Biochemist: The target is the ethanolamine ammonia-lyase small subunit: MTTPANWNQLRAFTDARIALGRAGVSQPTRAHLAFQLAHAQARDAVHGQLDVSGLQPALEALGQRAVHLHSAAPDRAHYLQRPDWGRRLNEASREKLLALRPAEGAAPFDLAVVVADGLSPLAVQRHAPALLAHLLPLLRADGATQSWHLAPLAMVEQARVAVGDEVGECLGARCVLVLIGERPGLSSPDSLGGYFTWAPRVGRSDAERNCISNVRDAGLAPEKAARKLHTLLCEARRRELSGIALKDESTDGLDHAKGIPPEKLPLR

The starting minibinder is: QTLKEEMREYMQSLNPAQRALYIDVMAGTVFPGDPEKQRVLRQMMRASARGDAAAEERHLEELASLMPEEDAQEVKRVLRGEPQ

In silico complex, binder last:
């Protein structure tokens, strides 16, 4: 199926017919088409579901096992109304993660990666595999002094950023990275955020996280996002901390890596 | 049924959190990178959803003042529910 390059062609055709003043000819205007598209995209955002059947194979093609989890929010309507339910796992998901925890005495996971729908399942489906395709090789190449023991990737439906605290805690992971769909409408419907927390546990606050935002092709490209995340993760591991303290000492000009969310981002 | 009618009926079927997300995505998609137009469109749509025709019209005129006349006429036709 051809990817539509036809939006510009359709616009040019519409503009030409309008410019010629063809009175009495009913045709869609540019404004009408824009509102039709917006209506369809906004309905998808309200009822959007993570396409797990497409996402899981894309993630596993990167050489990592992926597990399918769900927050305590039973559906998207509750997820939108009750942020607190999206911040915790359901019981079945907790049990799956506890079963994956390394045995007592075995090396703990260094990093757990969460892939969460958030406010944009589209952003996650589009950009999380691309970002991880660049990030995972960087982590694997860190071998000589301190490798990364990676947990299985965790896909979490109807999730907020803080669900990663429970995921990391259940797995006994030293650090958690949450890749999550950002609020549509401020940049685009397909923007991804990345949030990481050292020593994750239920009860961590946003001041204890670092983040990058606006991950998409026209924003922070997934490849660049992966390199920035890799640098920050290595620094967080060296310092054994995240949040405000990390930004103050490792600054490289990444203001969005602060642990305080920008006022324009949706609630996490 | 017009696009305006479809949008209004859909908004009225939503709970407040769903409606807020719908309106935000609508505004960001129609006017990408333009916070002022986005703000005004959100206000107009909130008024439409609650049935406040006077506020809806005031916000539509404000939105129209932020764009060239030809674009304003097209947007008004959509948001007033005028047939194509």
């Amino acid at each position: 199926m051809t990817t539509p390059a036809n939006w510009n062609q359709l616009r040019a055709f519409t503009d030409a017919r309008i410019a010629l003043g063809r009175a009495g000819v009913s045709q869609p205007t540019r404004a009408h088409l824009a509102f039709q598209l917006a209506h369809a995209q906004a309905r998808d955002a309200v009822h959007g579901q993570l396409d797990v059947s497409g996402l899981q194979p894309a993630l596993e093609a990167l050489g990592q096992r992926a597990v399918h989890l769900h927050s305590a929010a039973p559906d998207r309507a509750h997820y939108l109304q009750r942020p607190d339910w999206g911040r915790r796992l359901n019981e079945a998901s907790r049990e799956k993660l506890l079963a994956l925890r390394p045995a007592e005495g075995a090396a703990p996971f260094d990093l757990a990666v969460v892939v969460a729908d958030g406010l944009s399942p589209l952003a996650v489906q589009r950009h999380a595999p691309a970002l991880l395709a660049h990030l995972l090789p960087l982590l694997r190449a860190d071998g000589a002094t301190q490798s990364w023991h990676l947990a299985p990737l965790a896909m979490v439906e109807q999730a907020r950023v803080a669900v990663g605290d429970e995921v990391g805690e259940c797995l006994g992971a030293r650090c958690v990275l949450v890749l999550i769909g950002e609020r549509p409408g401020l940049s685009s419907p397909d923007s991804l955020g990345g949030y990481f927390t050292w020593a994750p546990r239920v009860g961590r606050s946003d001041a204890e996280r670092n983040c990058i935002s606006n991950v998409r092709d026209a924003g922070l490209a997934p490849e660049k996002a992966a390199r920035k995340l890799h640098t920050l993760l290595c620094e967080a591991r060296r310092r054994e901390l995240s949040g405000i303290a990390l930004k103050d000492e490792s600054t490289d000009g990444l203001d969005h890596a602060k642990g305080i969310p920008p006022e324009k981002l949706p609630l996490r | 049924q017009t696009l305006k009618e479809e949008m209004r009926e859909y908004m009225q079927s939503l709970n407040p959190a769903q409606r807020a997300l719908y309106i935000d995505v609508m505004a960001g998609t129609v006017f990408p990178g333009d916070p002022e137009k986005q703000r005004v469109l959100r206000q107009m749509m909130r008024a439409s959803a609650r049935g406040d025709a006077a506020a809806e019209e005031r916000h539509l005129e404000e939105l129209a003042s932020l764009m060239p006349e030809e674009d304003a006429q097209e947007v008004k036709r959509v948001l007033r529910g005028e047939p194509q």

All structures and binding effects here are computed predictions, not measurements.

Would isoleucine in place of the binder's Met7 and arginine in place of Tyr10 make binding worse or better?

Structural biologist: Neither, by prediction, so the starting design remains our template. Both first-helix positions still touch target His39. Arg10 keeps the hydrogen bond to target His47 but stops packing against it, and brings positive charge near target Arg43.

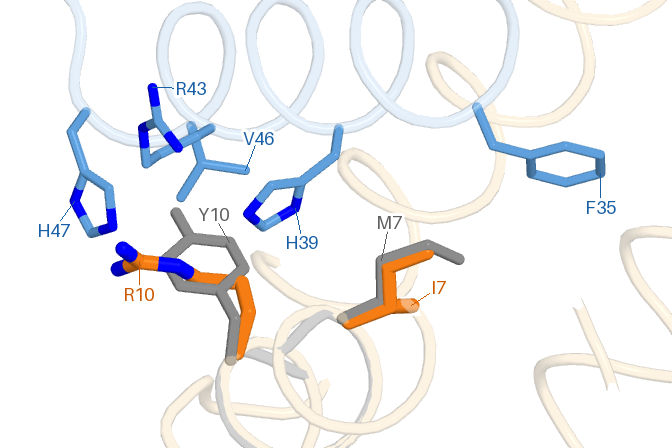
Arg10 and Ile7 by target His39, Arg43 and His47, with old side chains gray, new ones orange and target residues blue. Here and below, any dashes link polar atoms that lie close in one sampled model; a bond that most other predictions lack is treated as absent in the text.

Biochemist: Do aspartate in place of Thr29, asparagine in place of Gln38 and isoleucine in place of Val75 improve the fit?

Structural biologist: No, predicted binding is about unchanged. Asp29 loses a hydrogen bond to target Gln41, position 38 hardly participates, and Ile75 still meets target Phe35.

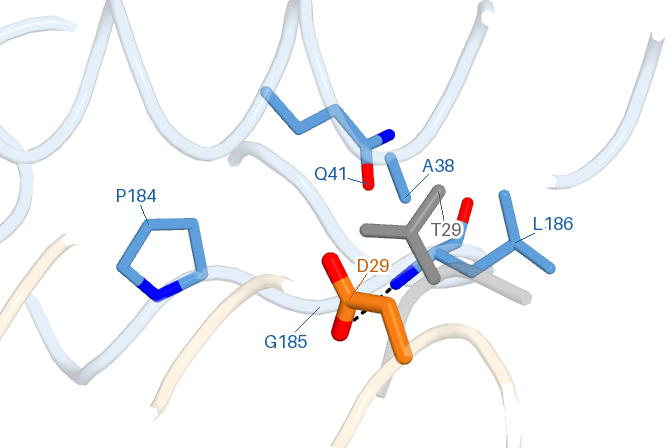
Aspartate replacing Thr29, near target Ala38 and Gln41.

Biochemist: How would you classify phenylalanine in place of both Leu21 and His59, with glycine in place of Ala72?

Structural biologist: Predicted binding increases, making this the template. On helix 2, Phe21 keeps target Ala45, Val46 and Leu80 and adds Leu119 and Arg183, though binder Asp24 loses its salt bridge to that arginine. The ring plausibly fills this largely hydrophobic patch better; the other two positions make no lasting target contact.

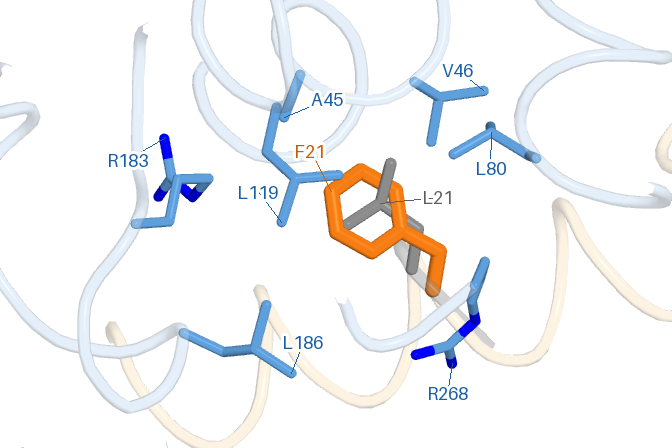
Phenylalanine replacing Leu21, among target Ala45, Val46, Leu80, Leu119 and Arg183.

Biochemist: Is binding lower or higher with methionine in place of Phe21 and tyrosine in place of Val25?

Structural biologist: Much lower in the model. Met21 gives up target Leu119 and Arg183, while Tyr25 trades Arg183 for Gln41, Pro184 and Pro189. Either could be responsible.

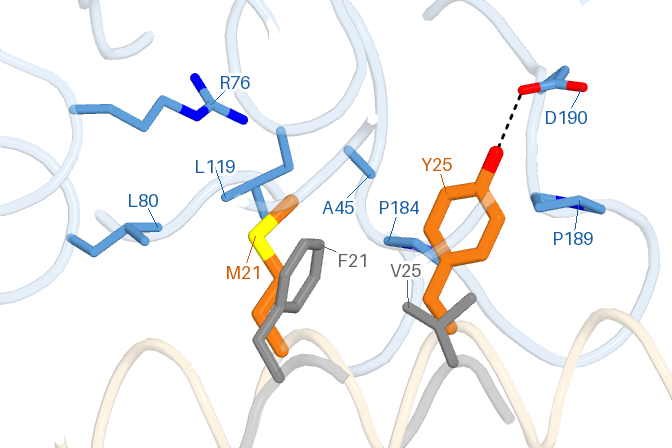
Met21 and Tyr25 near target Ala45, Leu80 and Pro184.

Biochemist: Evaluate tryptophan in place of Phe21, valine in place of Glu74 and histidine in place of Val78.

Structural biologist: A far worse predicted binder, with a shifted pose. Trp21 gains contacts and His78 keeps valine's partners. Val74, on helix 5, cannot form glutamate's salt bridge to target Arg30 or its hydrogen bond to the Ala31 backbone, which may matter more.

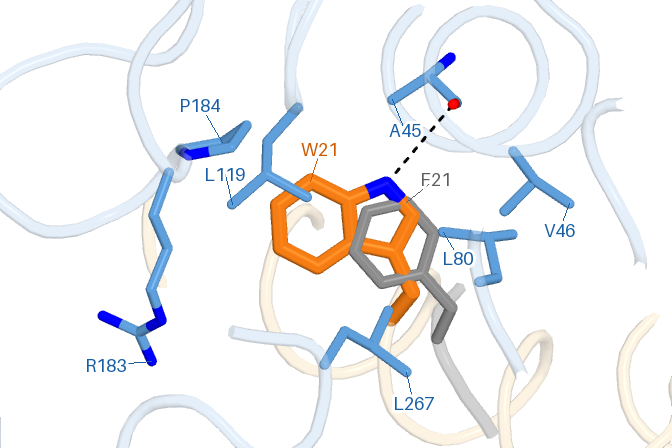
Tryptophan replacing Phe21, near target Ala45, Leu80 and Pro184.

Biochemist: Would leucine in place of Gln18, alanine in place of Val25 and phenylalanine in place of Leu79 hurt or help?

Structural biologist: They are predicted to hurt badly. Leu18 and Phe79 keep their partners, but little Ala25 loses target Ala45 and Arg183, and binder Val78 slips off target Phe35. Thinner packing may contribute.

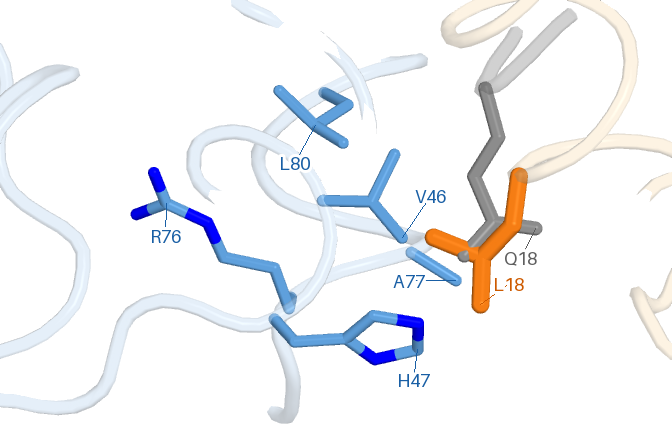
Leucine replacing Gln18, near target Val46 and Ala77.

Biochemist: Is complementarity improved by glutamate in place of Phe21, phenylalanine in place of Leu79 and leucine in place of Gln84?

Structural biologist: No, modeled binding worsens sharply. Glu21 retains only target Val46, and its charge probably suits that greasy patch poorly. Phe79 stays on target Phe35, while Leu84 exchanges a hydrogen bond to target Thr29 for extra packing.

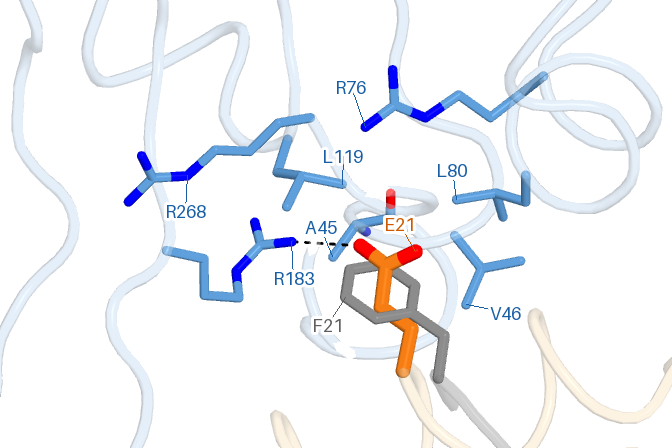
Glutamate replacing Phe21, near target Val46, Leu80 and Leu119.

Biochemist: Classify isoleucine in place of Tyr10, valine in place of Gly28 and serine in place of Glu70.

Structural biologist: A large predicted decrease. Ile10 loses target His39 and His47, hydrogen bond included, and Ser70 loses a salt bridge to target Arg30. Both losses could count; Val28 makes no stable contact.

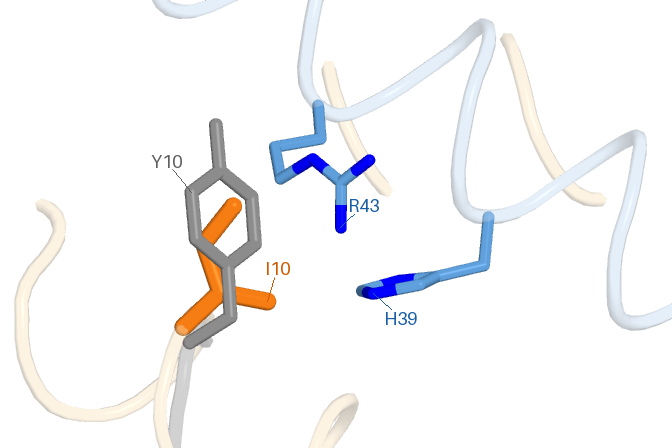
Isoleucine replacing Tyr10, near target His39 and Arg43, with the old binder overlaid on the new pose.

Biochemist: Does binding fall or rise with leucine in place of both Gln18 and Val25, and alanine in place of Asp71?

Structural biologist: It falls steeply in the prediction, and the binder shifts. Leu18 adds target Arg76, but Leu25 loses Ala45, and Ala71 forfeits Trp7 and a salt bridge to Arg11, possibly releasing an anchor.

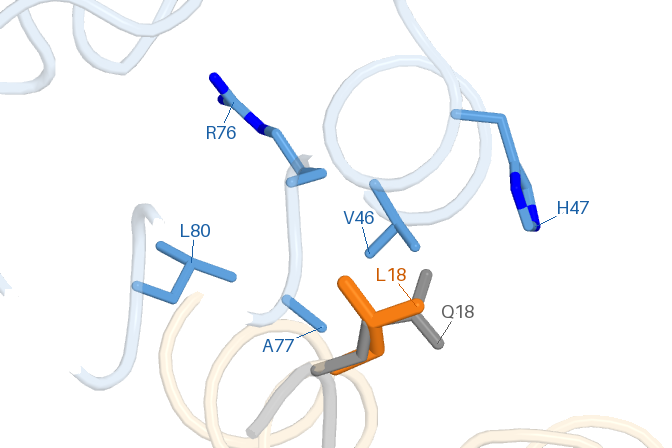
Leucine replacing Gln18, near target Val46, Arg76 and Ala77.

Biochemist: How do you rate leucine in place of Phe21, phenylalanine in place of Leu41 and aspartate in place of Glu70?

Structural biologist: Far worse, computationally. Leu21 gains target Pro184 but loses Ala45, Leu119 and Arg183. Asp70, perhaps too short, no longer pairs with target Arg30. Phe41 still touches target Phe35.

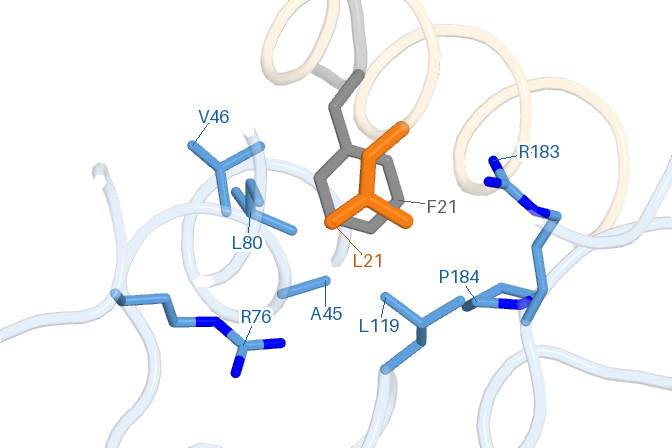
Leucine replacing Phe21, near target Val46, Leu80 and Pro184.

Biochemist: Would tyrosine in place of Lys4 and leucine in place of Val78 make binding worse or better?

Structural biologist: Better, by prediction, and this mutant becomes the template. Tyr4 has no persistent target contact, and Leu78 touches target Ala31, His32 and Phe35 just as valine does. Small gains and losses elsewhere leave the cause unclear.

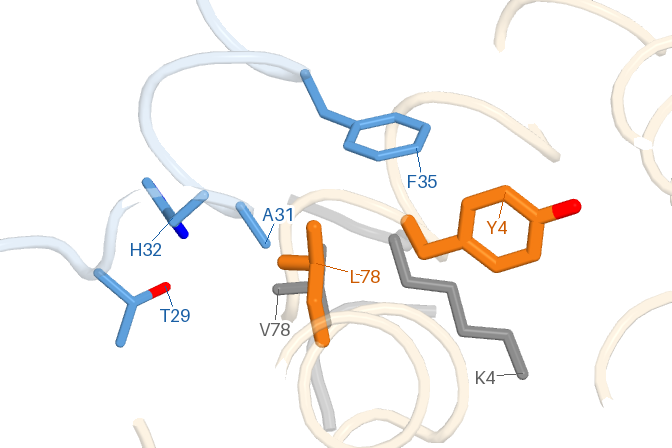
Leu78 and Tyr4, shown with target Ala31, His32 and Phe35.

Biochemist: Do lysine in place of Gly28 and serine in place of Pro32 improve the fit?

Structural biologist: No, predicted binding is much worse. The original residues only graze the target, so contacts explain little. Glycine and proline may instead shape the binder's backbone around the end of helix 2.

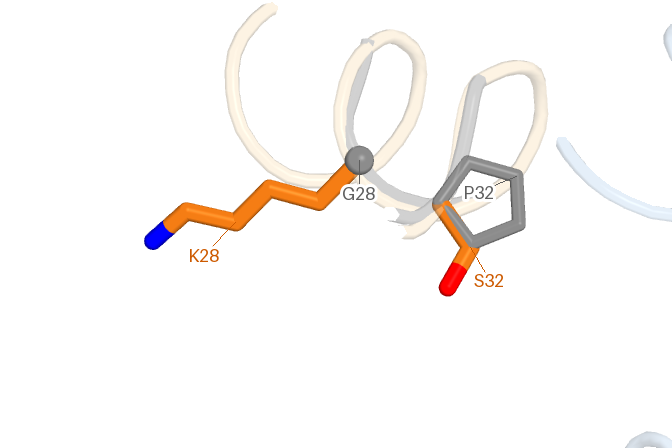
Ser32 and Lys28, with the old binder overlaid on the new pose and no target residue close enough to draw.

Biochemist: Classify arginine in place of Met26, asparagine in place of Asp71 and glutamine in place of Leu79.

Structural biologist: Predicted binding decreases, and the pose moves. Arg26 loses target Ala42, and neutral Asn71 loses salt bridges to target Arg11 and Arg30. Binder Gln79, Val30 and Leu41 all leave target Phe35, suggesting that polar groups disrupt this hydrophobic cluster.

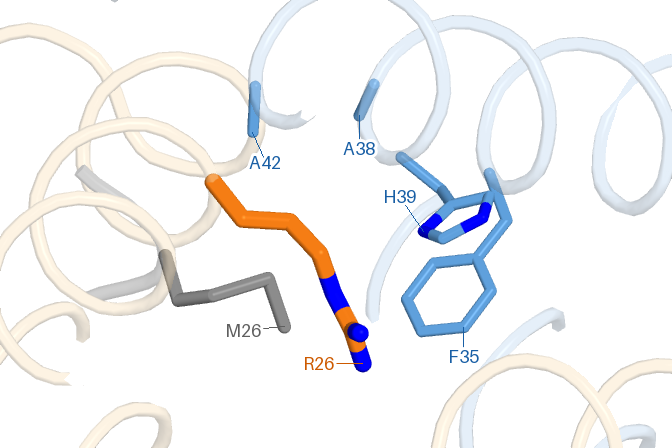
Arginine replacing Met26, near target Phe35, Ala38 and His39.

Biochemist: Is binding lower or higher with leucine in place of Phe21, lysine in place of Glu74 and phenylalanine in place of Leu78?

Structural biologist: Lower, as modeled. Leu21 loses target Arg183 and Pro184, and Phe78 loses Ala31. Lys74 reverses the charge and abandons the salt bridge and hydrogen bonds around target Thr29, Arg30 and Ala31, a likely cost.

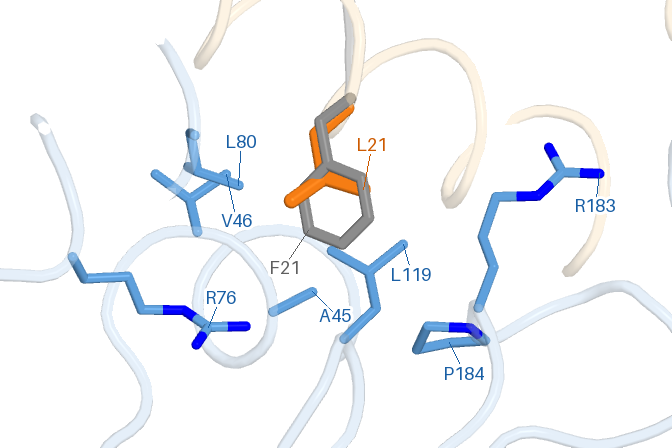
Leucine replacing Phe21, near target Ala45, Val46, Leu80 and Leu119.

Biochemist: Evaluate tryptophan in place of Tyr10 and isoleucine in place of Glu74.

Structural biologist: A much worse predicted binder. Trp10 adds target Val46 but loses the hydrogen bond to His47, and Ile74 sheds glutamate's whole polar network. Extra packing apparently cannot compensate.

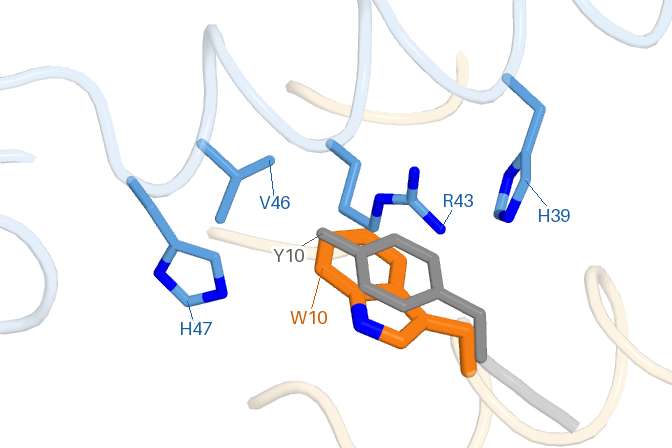
Tryptophan replacing Tyr10, near target His39, Arg43, Val46 and His47.

Biochemist: Would glutamine in place of Leu3 and alanine in place of Leu78 hurt or help?

Structural biologist: Neither; predicted binding is about the same, so the template stays. Both positions lose target Phe35, but Gln3 and the backbone of binder Glu82 gain hydrogen bonds to target His32, perhaps offsetting that.

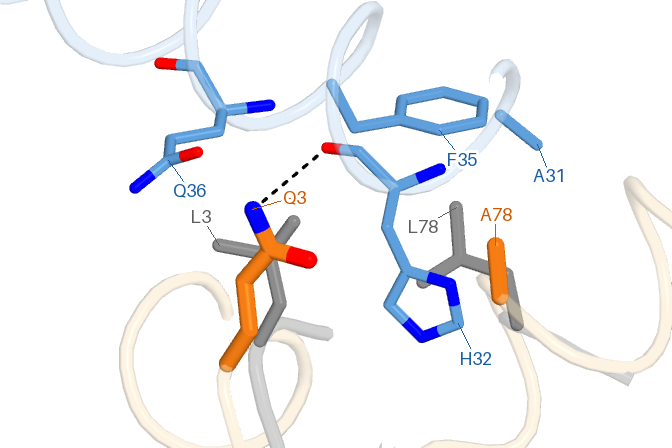
Gln3 and Ala78 near target Ala31, His32, Phe35 and Gln36.

Biochemist: Which design is best overall?

Structural biologist: The one carrying Tyr4, Phe21, Phe59, Gly72 and Leu78, confidently modeled and predicted to bind far better than the start: QTLYEEMREYMQSLNPAQRAFYIDVMAGTVFPGDPEKQRVLRQMMRASARGDAAAEERFLEELASLMPEEDGQEVKRLLRGEPQ

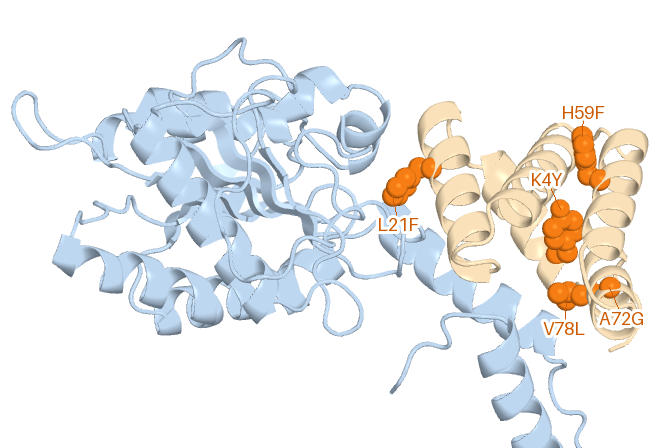
The final complex, with target pale blue, binder pale orange and side chains differing from the start as orange spheres.

Biochemist: What does this target want from a binder?

Structural biologist: Mutations come in groups, so individual roles are inferred. The predictions favor phenylalanine at binder position 21, against target Ala45, Val46, Leu80 and Leu119, with compact valine at 25. They favor hydrophobic Met26, Val30, Leu41 and Leu79 around target Phe35, and a hydrogen-bonding side chain at 10, such as tyrosine, for target His47. Acidic Glu70, Asp71 and Glu74 suit target Arg30, with Asp71 also pairing with Arg11.

Positions 3, 7, 29, 75 and 78 tolerate some change. The models argue against removing those acids, resizing Val25, putting charge or polarity at 21, 26 or 79, and replacing Gly28 and Pro32 together.